Nanobody variants against a DUF86 domain-containing protein

The starting design is a nanobody (VHH) modelled with all three binding loops, the CDRs, against a DUF86 domain-containing protein from Paraburkholderia. The structures and the changes in binding are all computed predictions, not measurements.

Target: MRKKDLRTVDYVEHMLEAIRRIFEYTATLSWAQFEATSIVIDAVVRNFEVIGEAARNVMLEDPEFVAAHPEIPWQTVYGTRNRISHGYYAINTEVIWQTIQHDLHELQSALLQLKP

Starting design: EVQLVESGGGLVQAGGSLRLFCAASGFTFRPYAMAWLRQAPGKRREWVADIGFLGSTRYADSVKDRFTISRDNAKNTVSLQMNSLKPEDTAIYFCARRTLVVIYLPGDPEEQYDYWGQGTQVTVSS

Predicted starting complex, target first:
Amino acid sequence: MRKKDLRTVDYVEHMLEAIRRIFEYTATLSWAQFEATSIVIDAVVRNFEVIGEAARNVMLEDPEFVAAHPEIPWQTVYGTRNRISHGYYAINTEVIWQTIQHDLHELQSALLQLKP
Amino acid sequence: EVQLVESGGGLVQAGGSLRLFCAASGFTFRPYAMAWLRQAPGKRREWVADIGFLGSTRYADSVKDRFTISRDNAKNTVSLQMNSLKPEDTAIYFCARRTLVVIYLPGDPEEQYDYWGQGTQVTVSS
């Protein structure tokens, strides 16, 4: 096992933990409740930043792993972090909600099958 | 260069069926969610269906149980099977690539789609 394999495993685990937290924070909420609850929105946004930063680190530090796993949307996940971190305008909570309800489940499933 | 090219549109009688295709090129297709949207004359473009990178699907209520979105990662295509067509399904249908996340600009949900096709016309006659 290469030294960077251990760091890649850690980054993937950071992504999975952040996803788990997002699901935990939103599991009992309706869209109306989510939209109305700014502290949950802030916590969700923070965890999306964690996901994006971890994906960035894998892309920079282990490009062989990224190339071996084209089924993971590395660029899209990284682009997510950049938009959140650099956005001055209001974050679109409906898009965030739809991402949680659909795309994030697929990302979690794909990440759970990885073996760095 | 990213390209999305729709095909399969046309004129069909109410109750009929059409299958739309979207051919994707210029990017690694497999990890992207894809969507179909449509625009009727004089109306805003509306979301019809999307398909995740692992194949999970969502449908607008107006087309649920009549339309089926699918993808073929080997051919880099997205399809929309449209059954039991109604005159209100008449529109230009667009294929779009969706990013995973968050629009920073003034709440426009269409910013979640970063590339679009030219559209294909579907006309349903009574």
């Amino acid at each position: 096992m290469r030294k960077k394999d251990l760091r890649t495993v850690d980054y993937v685990e950071h992504m999975l933990e952040a996803i788990r937290r997002i699901f935990e924070y939103t599991a009992t909420l309706s869209w109306a409740q989510f939209e109305a609850t700014s502290i949950v929105i802030d916590a969700v946004v923070r965890n999306f930043e964690v996901i994006g930063e971890a994906a960035r680190n894998v892309m920079l530090e282990d490009p062989e792993f990224v190339a071996a796993h084209p089924e993971i949307p590395w660029q899209t996940v990284y682009g997510t972090r950049n938009r959140i971190s650099h956005g001055y305008y209001a974050i679109n909570t409906e898009v965030i909600w739809q991402t949680i309800q659909h795309d994030l489940h697929e990302l979690q499933s794909a990440l759970l099958q990885l073996k760095p | 260069e990213v390209q999305l090219v729709e095909s399969g549109g046309g004129l069909v009688q109410a109750g009929g069926s059409l299958r739309l295709f979207c051919a994707a090129s210029g990017f690694t297709f497999r990890p992207y969610a894809m969507a179909w949207l449509r625009q009727a004359p004089g109306k805003r473009r509306e979301w019809v269906a999307d398909i995740g990178f692992l194949g999970s699907t969502r449908y607008a209520d107006s087309v649920k149980d009549r339309f089926t979105i699918s993808r073929d990662n080997a051919k880099n295509t997205v399809s929309l099977q449209m059954n039991s067509l109604k005159p209100e399904d008449t529109a230009i249908y667009f294929c779009a690539r969706r990013t995973l996340v968050v629009i920073y600009l003034p709440g426009d949900p269409e910013e979640q789609y970063d590339y679009w096709g030219q559209g294909t016309q579907v006309t349903v006659s009574s």

Numbering runs sequentially along each chain and follows no antibody scheme. In CDR1, R30 and P31 rest on target E71 and P73. In CDR2, F53 lies against target P73, E106, L107 and A110, the backbone from F53 to S56 hydrogen-bonds to target E106, and R58 reaches target Q98 and H102. CDR3 adds a salt bridge from R98 to target D103 and several nonpolar contacts.

Each step mutates the parent, meaning the best binder so far, and is compared with it.

1. Problem: Binder R58 hydrogen-bonds to target Q98 and lies against H102. What does R58->E do? Solution: Predicted binding is greatly reduced, and the nanobody can no longer be placed reliably. Glutamate is shorter, oppositely charged and unable to donate arginine's hydrogen bond, any of which could matter.

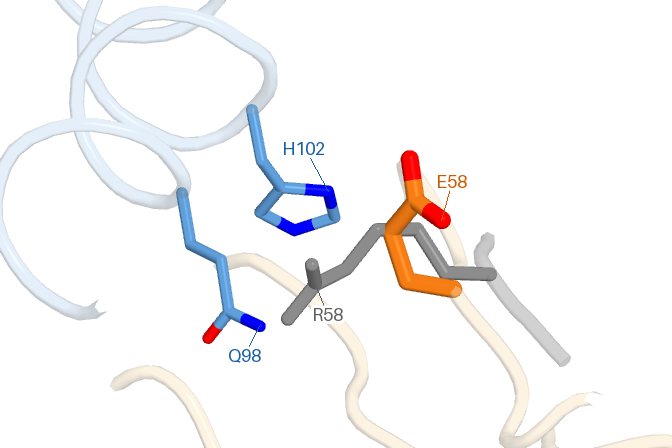
R58->E beside target Q98 and H102, with the old side chain gray, the new one orange and target residues blue. Each close-up shows one of several predicted models, with close polar atoms joined by dashes; the text goes by what most predictions agree on, which may be fewer bonds.

2. Problem: Binder P109, in CDR3, only grazes target N92. How does P109->E fare? Solution: Predicted binding is essentially unchanged, so the parent stays. The glutamate hydrogen-bonds to N92, and binder L105 meets target A90, but repulsion from nearby target E94 may cancel these gains.

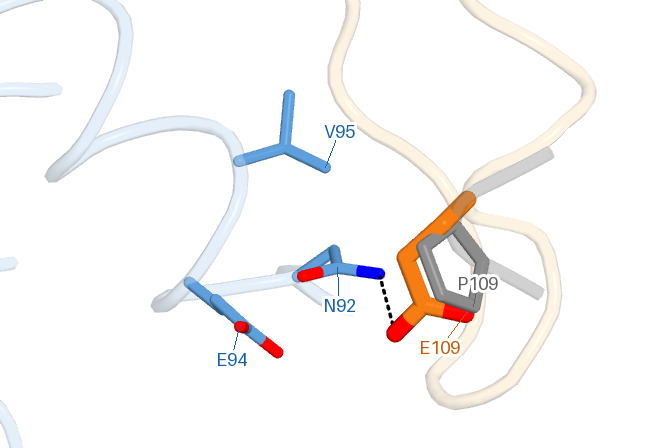
P109->E with target N92, E94 and V95.

3. Problem: Binder Y104 rests against target R83 and G87. What follows from Y104->D? Solution: There is little change in predicted binding, and the mutation is not kept. Aspartate stays against R83 and forms a salt bridge with it, which plausibly makes up for the missing ring.

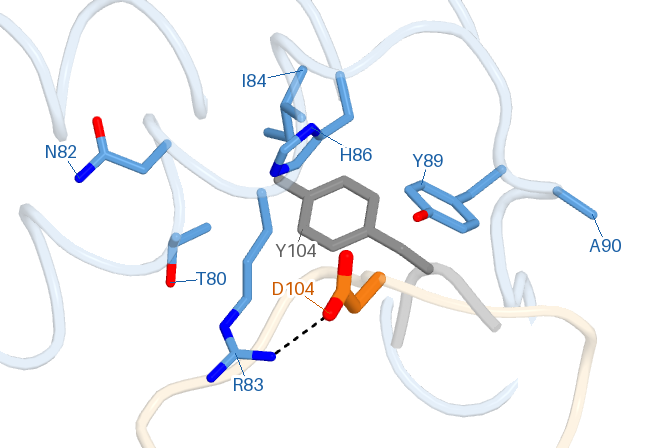
Y104->D near target N82, R83, I84 and Y89.

4. Problem: What if the same tyrosine, beside target R83 and G87, loses only its hydroxyl through Y104->F? Solution: Predicted binding again holds about level, and tyrosine stays. Phenylalanine settles among the nonpolar target residues V45, I84 and I91, while binder L100 loses touch with target T99. This looks like an even trade of contacts.

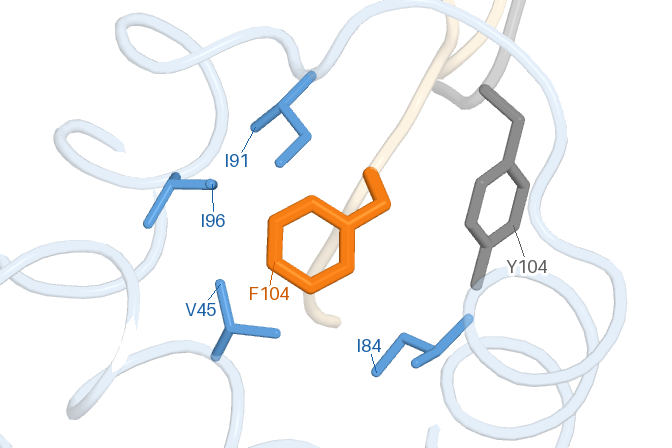
Y104->F with target V45, I84, I91 and I96, the old binder overlaid on the new pose.

5. Problem: Binder Y32 brushes target T76, and binder P106 has no lasting contact. What comes of Y32->S/P106->D? Solution: Predicted binding is improved, and this variant becomes the parent. S32 has no stable partner, and D106 only grazes target Y89. Binder P31 gains target I72, while L100 loses target T99. These small changes do not explain the gain, and neither mutation can be credited alone.

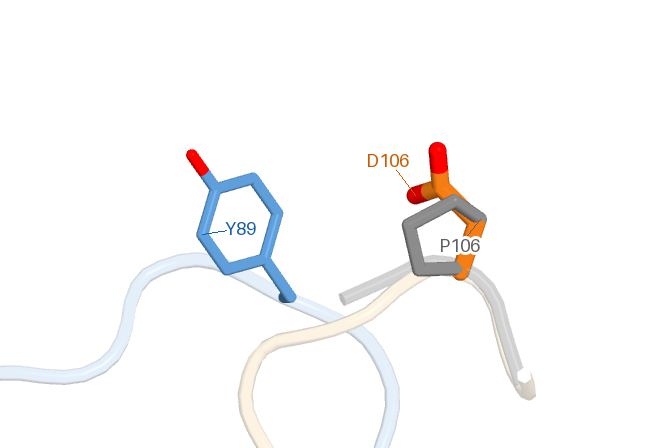
P106->D beside target Y89.

6. Problem: Binder F53 sits among target P73, E106, L107 and A110. What is the effect of F53->Y? Solution: Predicted binding is sharply reduced, and no dependable pose emerges. The site is largely nonpolar, so the added hydroxyl probably lacks either room or a hydrogen-bond partner.

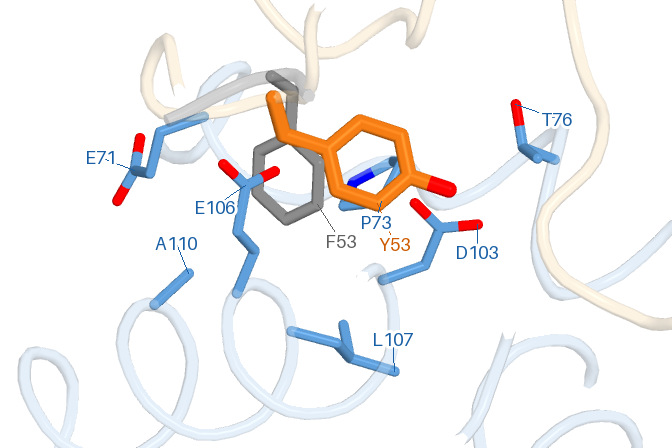
F53->Y among target P73, E106, L107 and A110.

7. Problem: In the current parent, binder Y104 lies against target Y89. What does Y104->D do here? Solution: This time predicted binding is reduced. Aspartate merely skims target N92, without the salt bridge of step 3, so the loss of ring packing apparently goes unpaid. The same mutation can behave differently in a different parent.

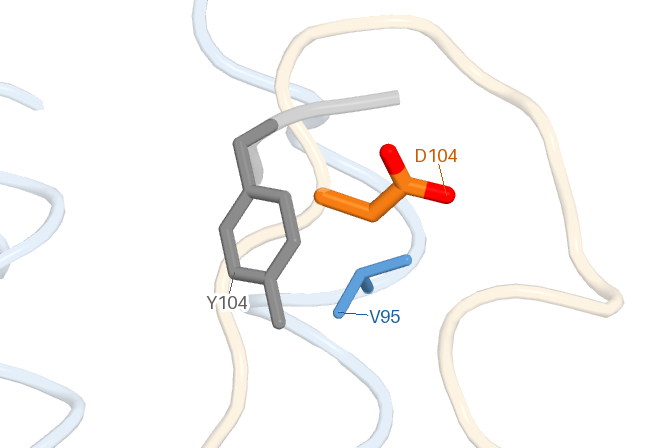
Y104->D with target V95, the old binder overlaid on the new pose.

8. Problem: R58->T puts a small polar residue where the binder's arginine reaches target Q98 and H102. What happens? Solution: The result is reduced predicted binding. Threonine hardly reaches H102 and makes no hydrogen bond to Q98, presumably because it is too short.

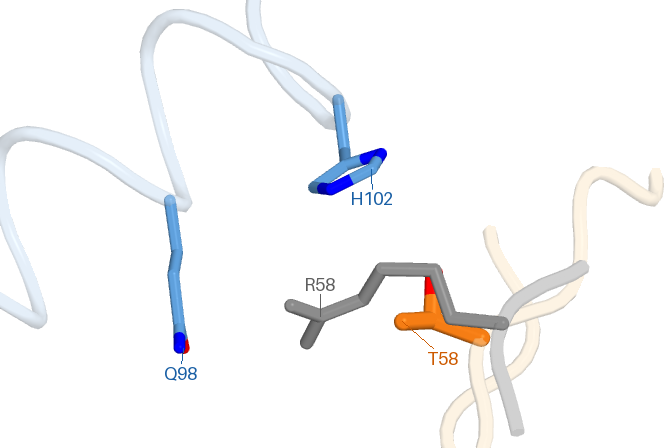
R58->T with target Q98 and H102.

9. Problem: Binder G52 is in faint contact with target E106. How does G52->R turn out? Solution: Predicted binding is severely reduced, leaving the pose uncertain. Although arginine could in principle pair with glutamate, there is probably no space for it where CDR2 approaches the target helix so closely.

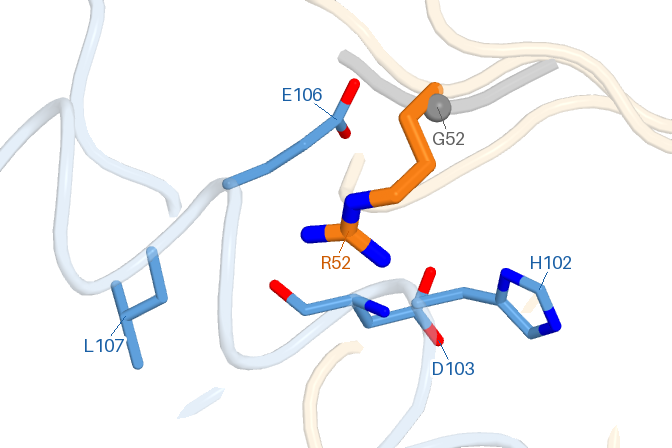
G52->R overlaid on the parent's pose, near target H102, D103, E106 and L107.

10. Problem: Binder V101 touches target F48 and T80. What does V101->L bring? Solution: It improves predicted binding and is carried forward. Leucine contacts target F48, I51 and V77, and its backbone hydrogen-bonds to V77 and N82. Binder L100 and I103 gain backbone hydrogen bonds to target T76 and N82, respectively, and binder T99 meets target G79. The longer side chain likely fills a hydrophobic patch better and helps seat the loop.

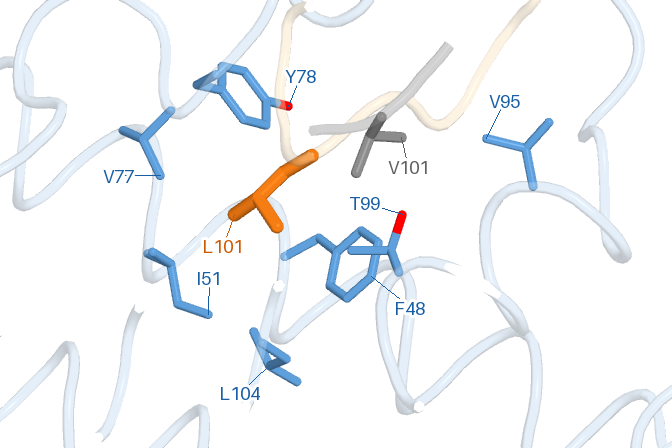
V101->L among target F48, I51, V77 and Y78.

11. Problem: Binder S32 makes no consistent contact. What happens when S32->Y restores the tyrosine? Solution: Predicted binding is practically unchanged, and serine stays. Binder Y32 and L100 now lean on target T76, but L100's backbone bond to it disappears, as do contacts with target I72 and G79. This hints that P106->D mattered more in step 5, though the parent has since changed.

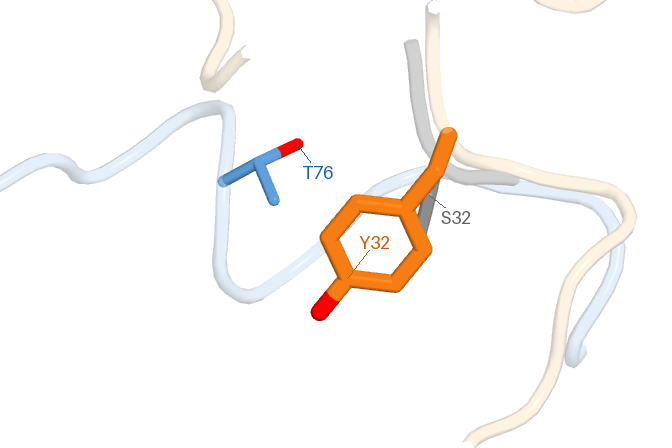
S32->Y beside target T76.

12. Problem: Binder R58 engages target Q98 and H102, while binder E111 just brushes target R81. What does R58->Y/E111->D do? Solution: A large reduction in predicted binding follows. Tyrosine keeps H102 but loses Q98, and D111 finds no steady partner. Contacts with target I72 and G79 and the backbone bond to T76 also go. This step alone cannot divide the cost between the mutations.

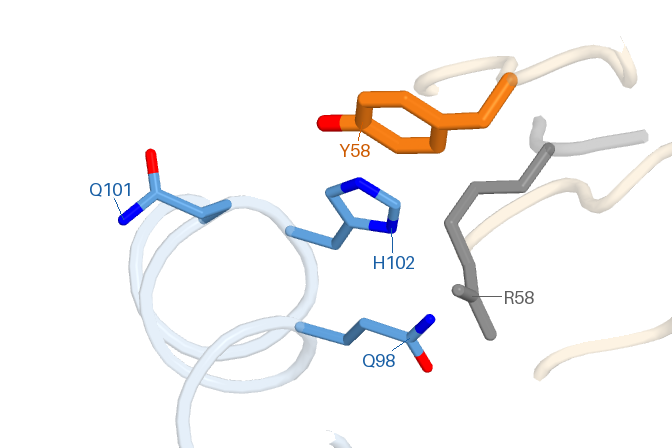
R58->Y with target Q98, Q101 and H102.

13. Problem: Binder G52 grazes target E106, and the backbone of binder G55 hydrogen-bonds to it. What about G52->R/G55->Q? Solution: Predicted binding is greatly reduced, with no trustworthy placement of the nanobody. G52->R did the same alone in step 9, so crowding there may suffice, and the effect of G55->Q remains unknown.

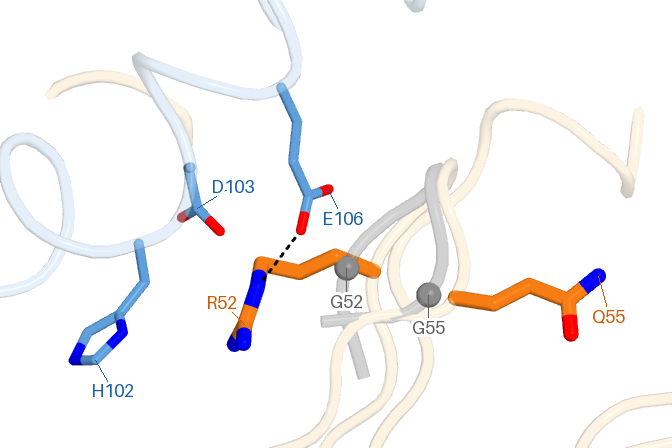
G52->R/G55->Q near target H102, D103 and E106.

14. Problem: What does R58->Y do by itself, replacing the arginine that contacts target Q98 and H102? Solution: Predicted binding is strongly reduced, enough to account for step 12. The ring touches H102 but not Q98, and the pose shifts: binder L101 gains target T80, while contacts with target I72 and G79 and the T76 backbone bond vanish. All the replacements at this position point to a need for arginine's long reach to Q98.

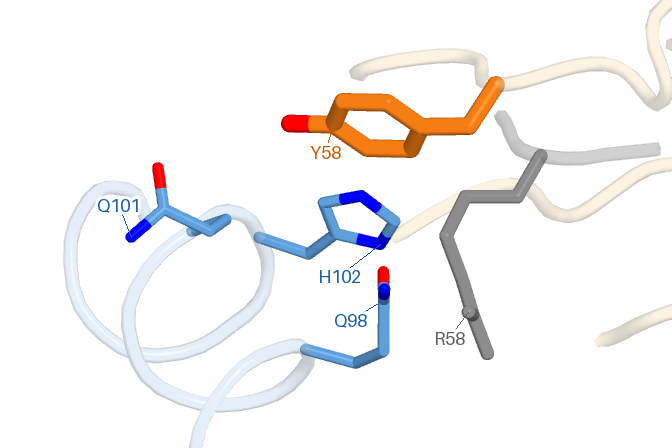
R58->Y alone, beside target Q98, Q101 and H102.

15. Problem: Binder L54 lies on target E106, and binder I103 on target V45, F48 and N82. What results from L54->G/I103->G? Solution: Predicted binding is much reduced. Backbone bonds to target E106 and N92 survive, but both side chains' packing is gone, the nanobody shifts, and its F53 loses target A110. Lost nonpolar surface and looser loops are likely causes, though the two mutations cannot be separated.

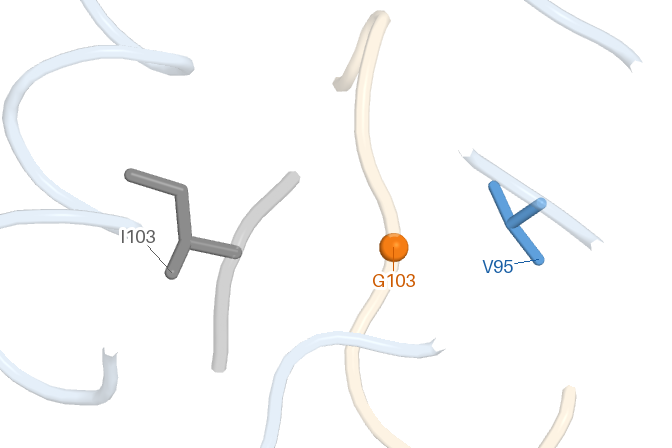
I103->G with target V95, the old binder overlaid on the new pose.

16. Problem: Binder L54 both rests on target E106 and hydrogen-bonds to it through the backbone. How does L54->D fare? Solution: The mutation reduces predicted binding drastically, and no pose is convincing. A negative charge beside E106 probably repels the very group that CDR2 holds, and leucine's packing is removed too.

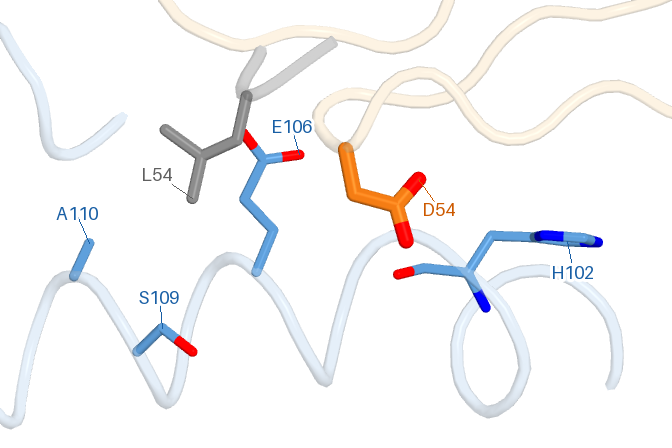
L54->D near target H102, E106, S109 and A110.

17. Problem: Binder P31 nestles against target I72 and P73. What does P31->F change? Solution: Predicted binding is heavily reduced. With no reliable pose to inspect, the reason is a guess: the large ring may not fit, or CDR1 may need proline's rigidity.

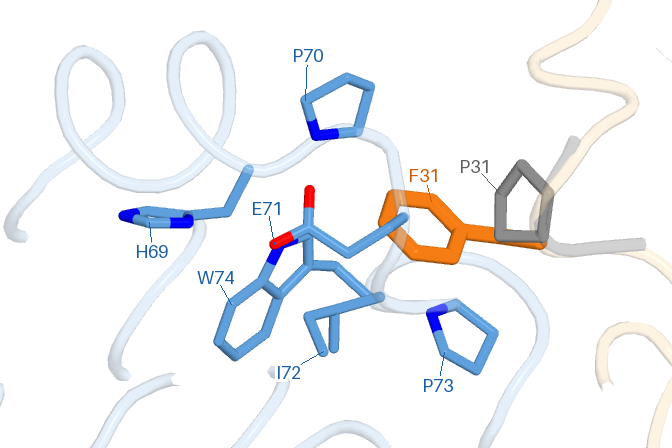
P31->F overlaid on the parent's pose, beside target P70, E71, I72 and P73.

18. Problem: The binder's T99 touches target G79. What is the effect of T99->L? Solution: Predicted binding is improved, and the mutation is kept. Leucine lies against target T76 instead. Hydrogen bonds are lost from binder S56's side chain to target E106, from binder L100 to target T99, and from binder L101 to target V77. Better nonpolar packing may outweigh them, though the contacts alone do not settle this.

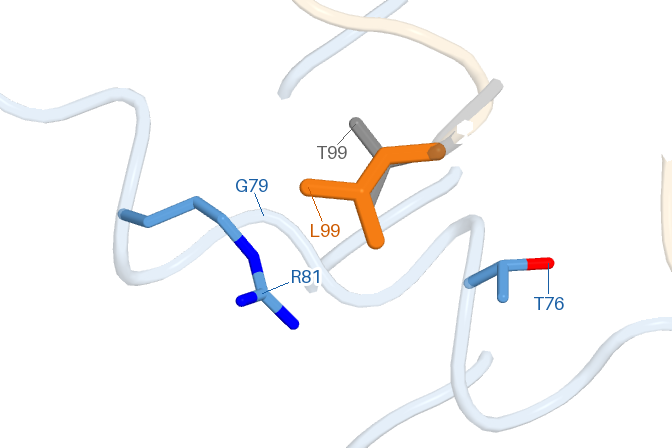
T99->L with target T76, G79 and R81.

The best design overall comes from step 18 and carries Y32->S/T99->L/V101->L/P106->D. Its predicted binding is greatly improved over the start, and its interface is modelled with confidence.

Final design: EVQLVESGGGLVQAGGSLRLFCAASGFTFRPSAMAWLRQAPGKRREWVADIGFLGSTRYADSVKDRFTISRDNAKNTVSLQMNSLKPEDTAIYFCARRLLLVIYLDGDPEEQYDYWGQGTQVTVSS

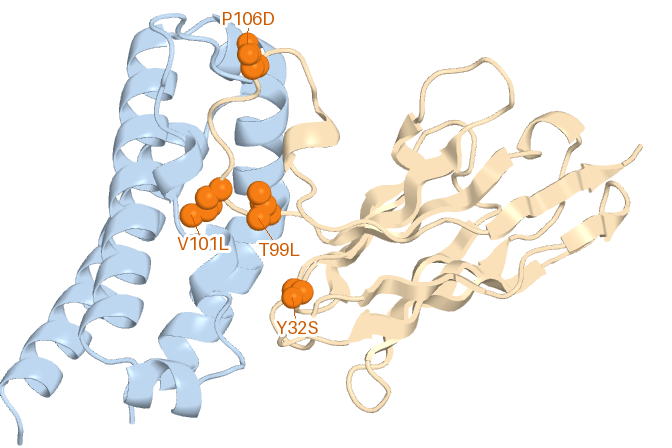
The final complex, with the target pale blue, the binder pale orange and side chains that differ from the start as orange spheres.

What does this target want from a binder? The predictions favor a CDR2 whose backbone, from F53 to S56, gathers around target E106. That loop does best with glycine at 52, phenylalanine at 53 against target P73, L107 and A110, leucine at 54, and arginine at 58 reaching target Q98 and H102. In CDR1, compact P31 suits the target loop from P70 to P73.

In CDR3, the predictions favor leucine at 99 against target T76 and at 101 against target F48, I51 and V77. Binder L100 and I103 extend this nonpolar surface, and R98 pairs with target D103, though none of these is tested alone. An aromatic residue is the safer choice at binder position 104, aspartate at 106 may help, and positions 32 and 109 tolerate the alternatives tried.

The changes to avoid in the binder, according to the predictions, are bulk at 31 or 52, a hydroxyl on the ring at 53, a negative charge at 54, replacing R58, and stripping 54 and 103 to glycine together.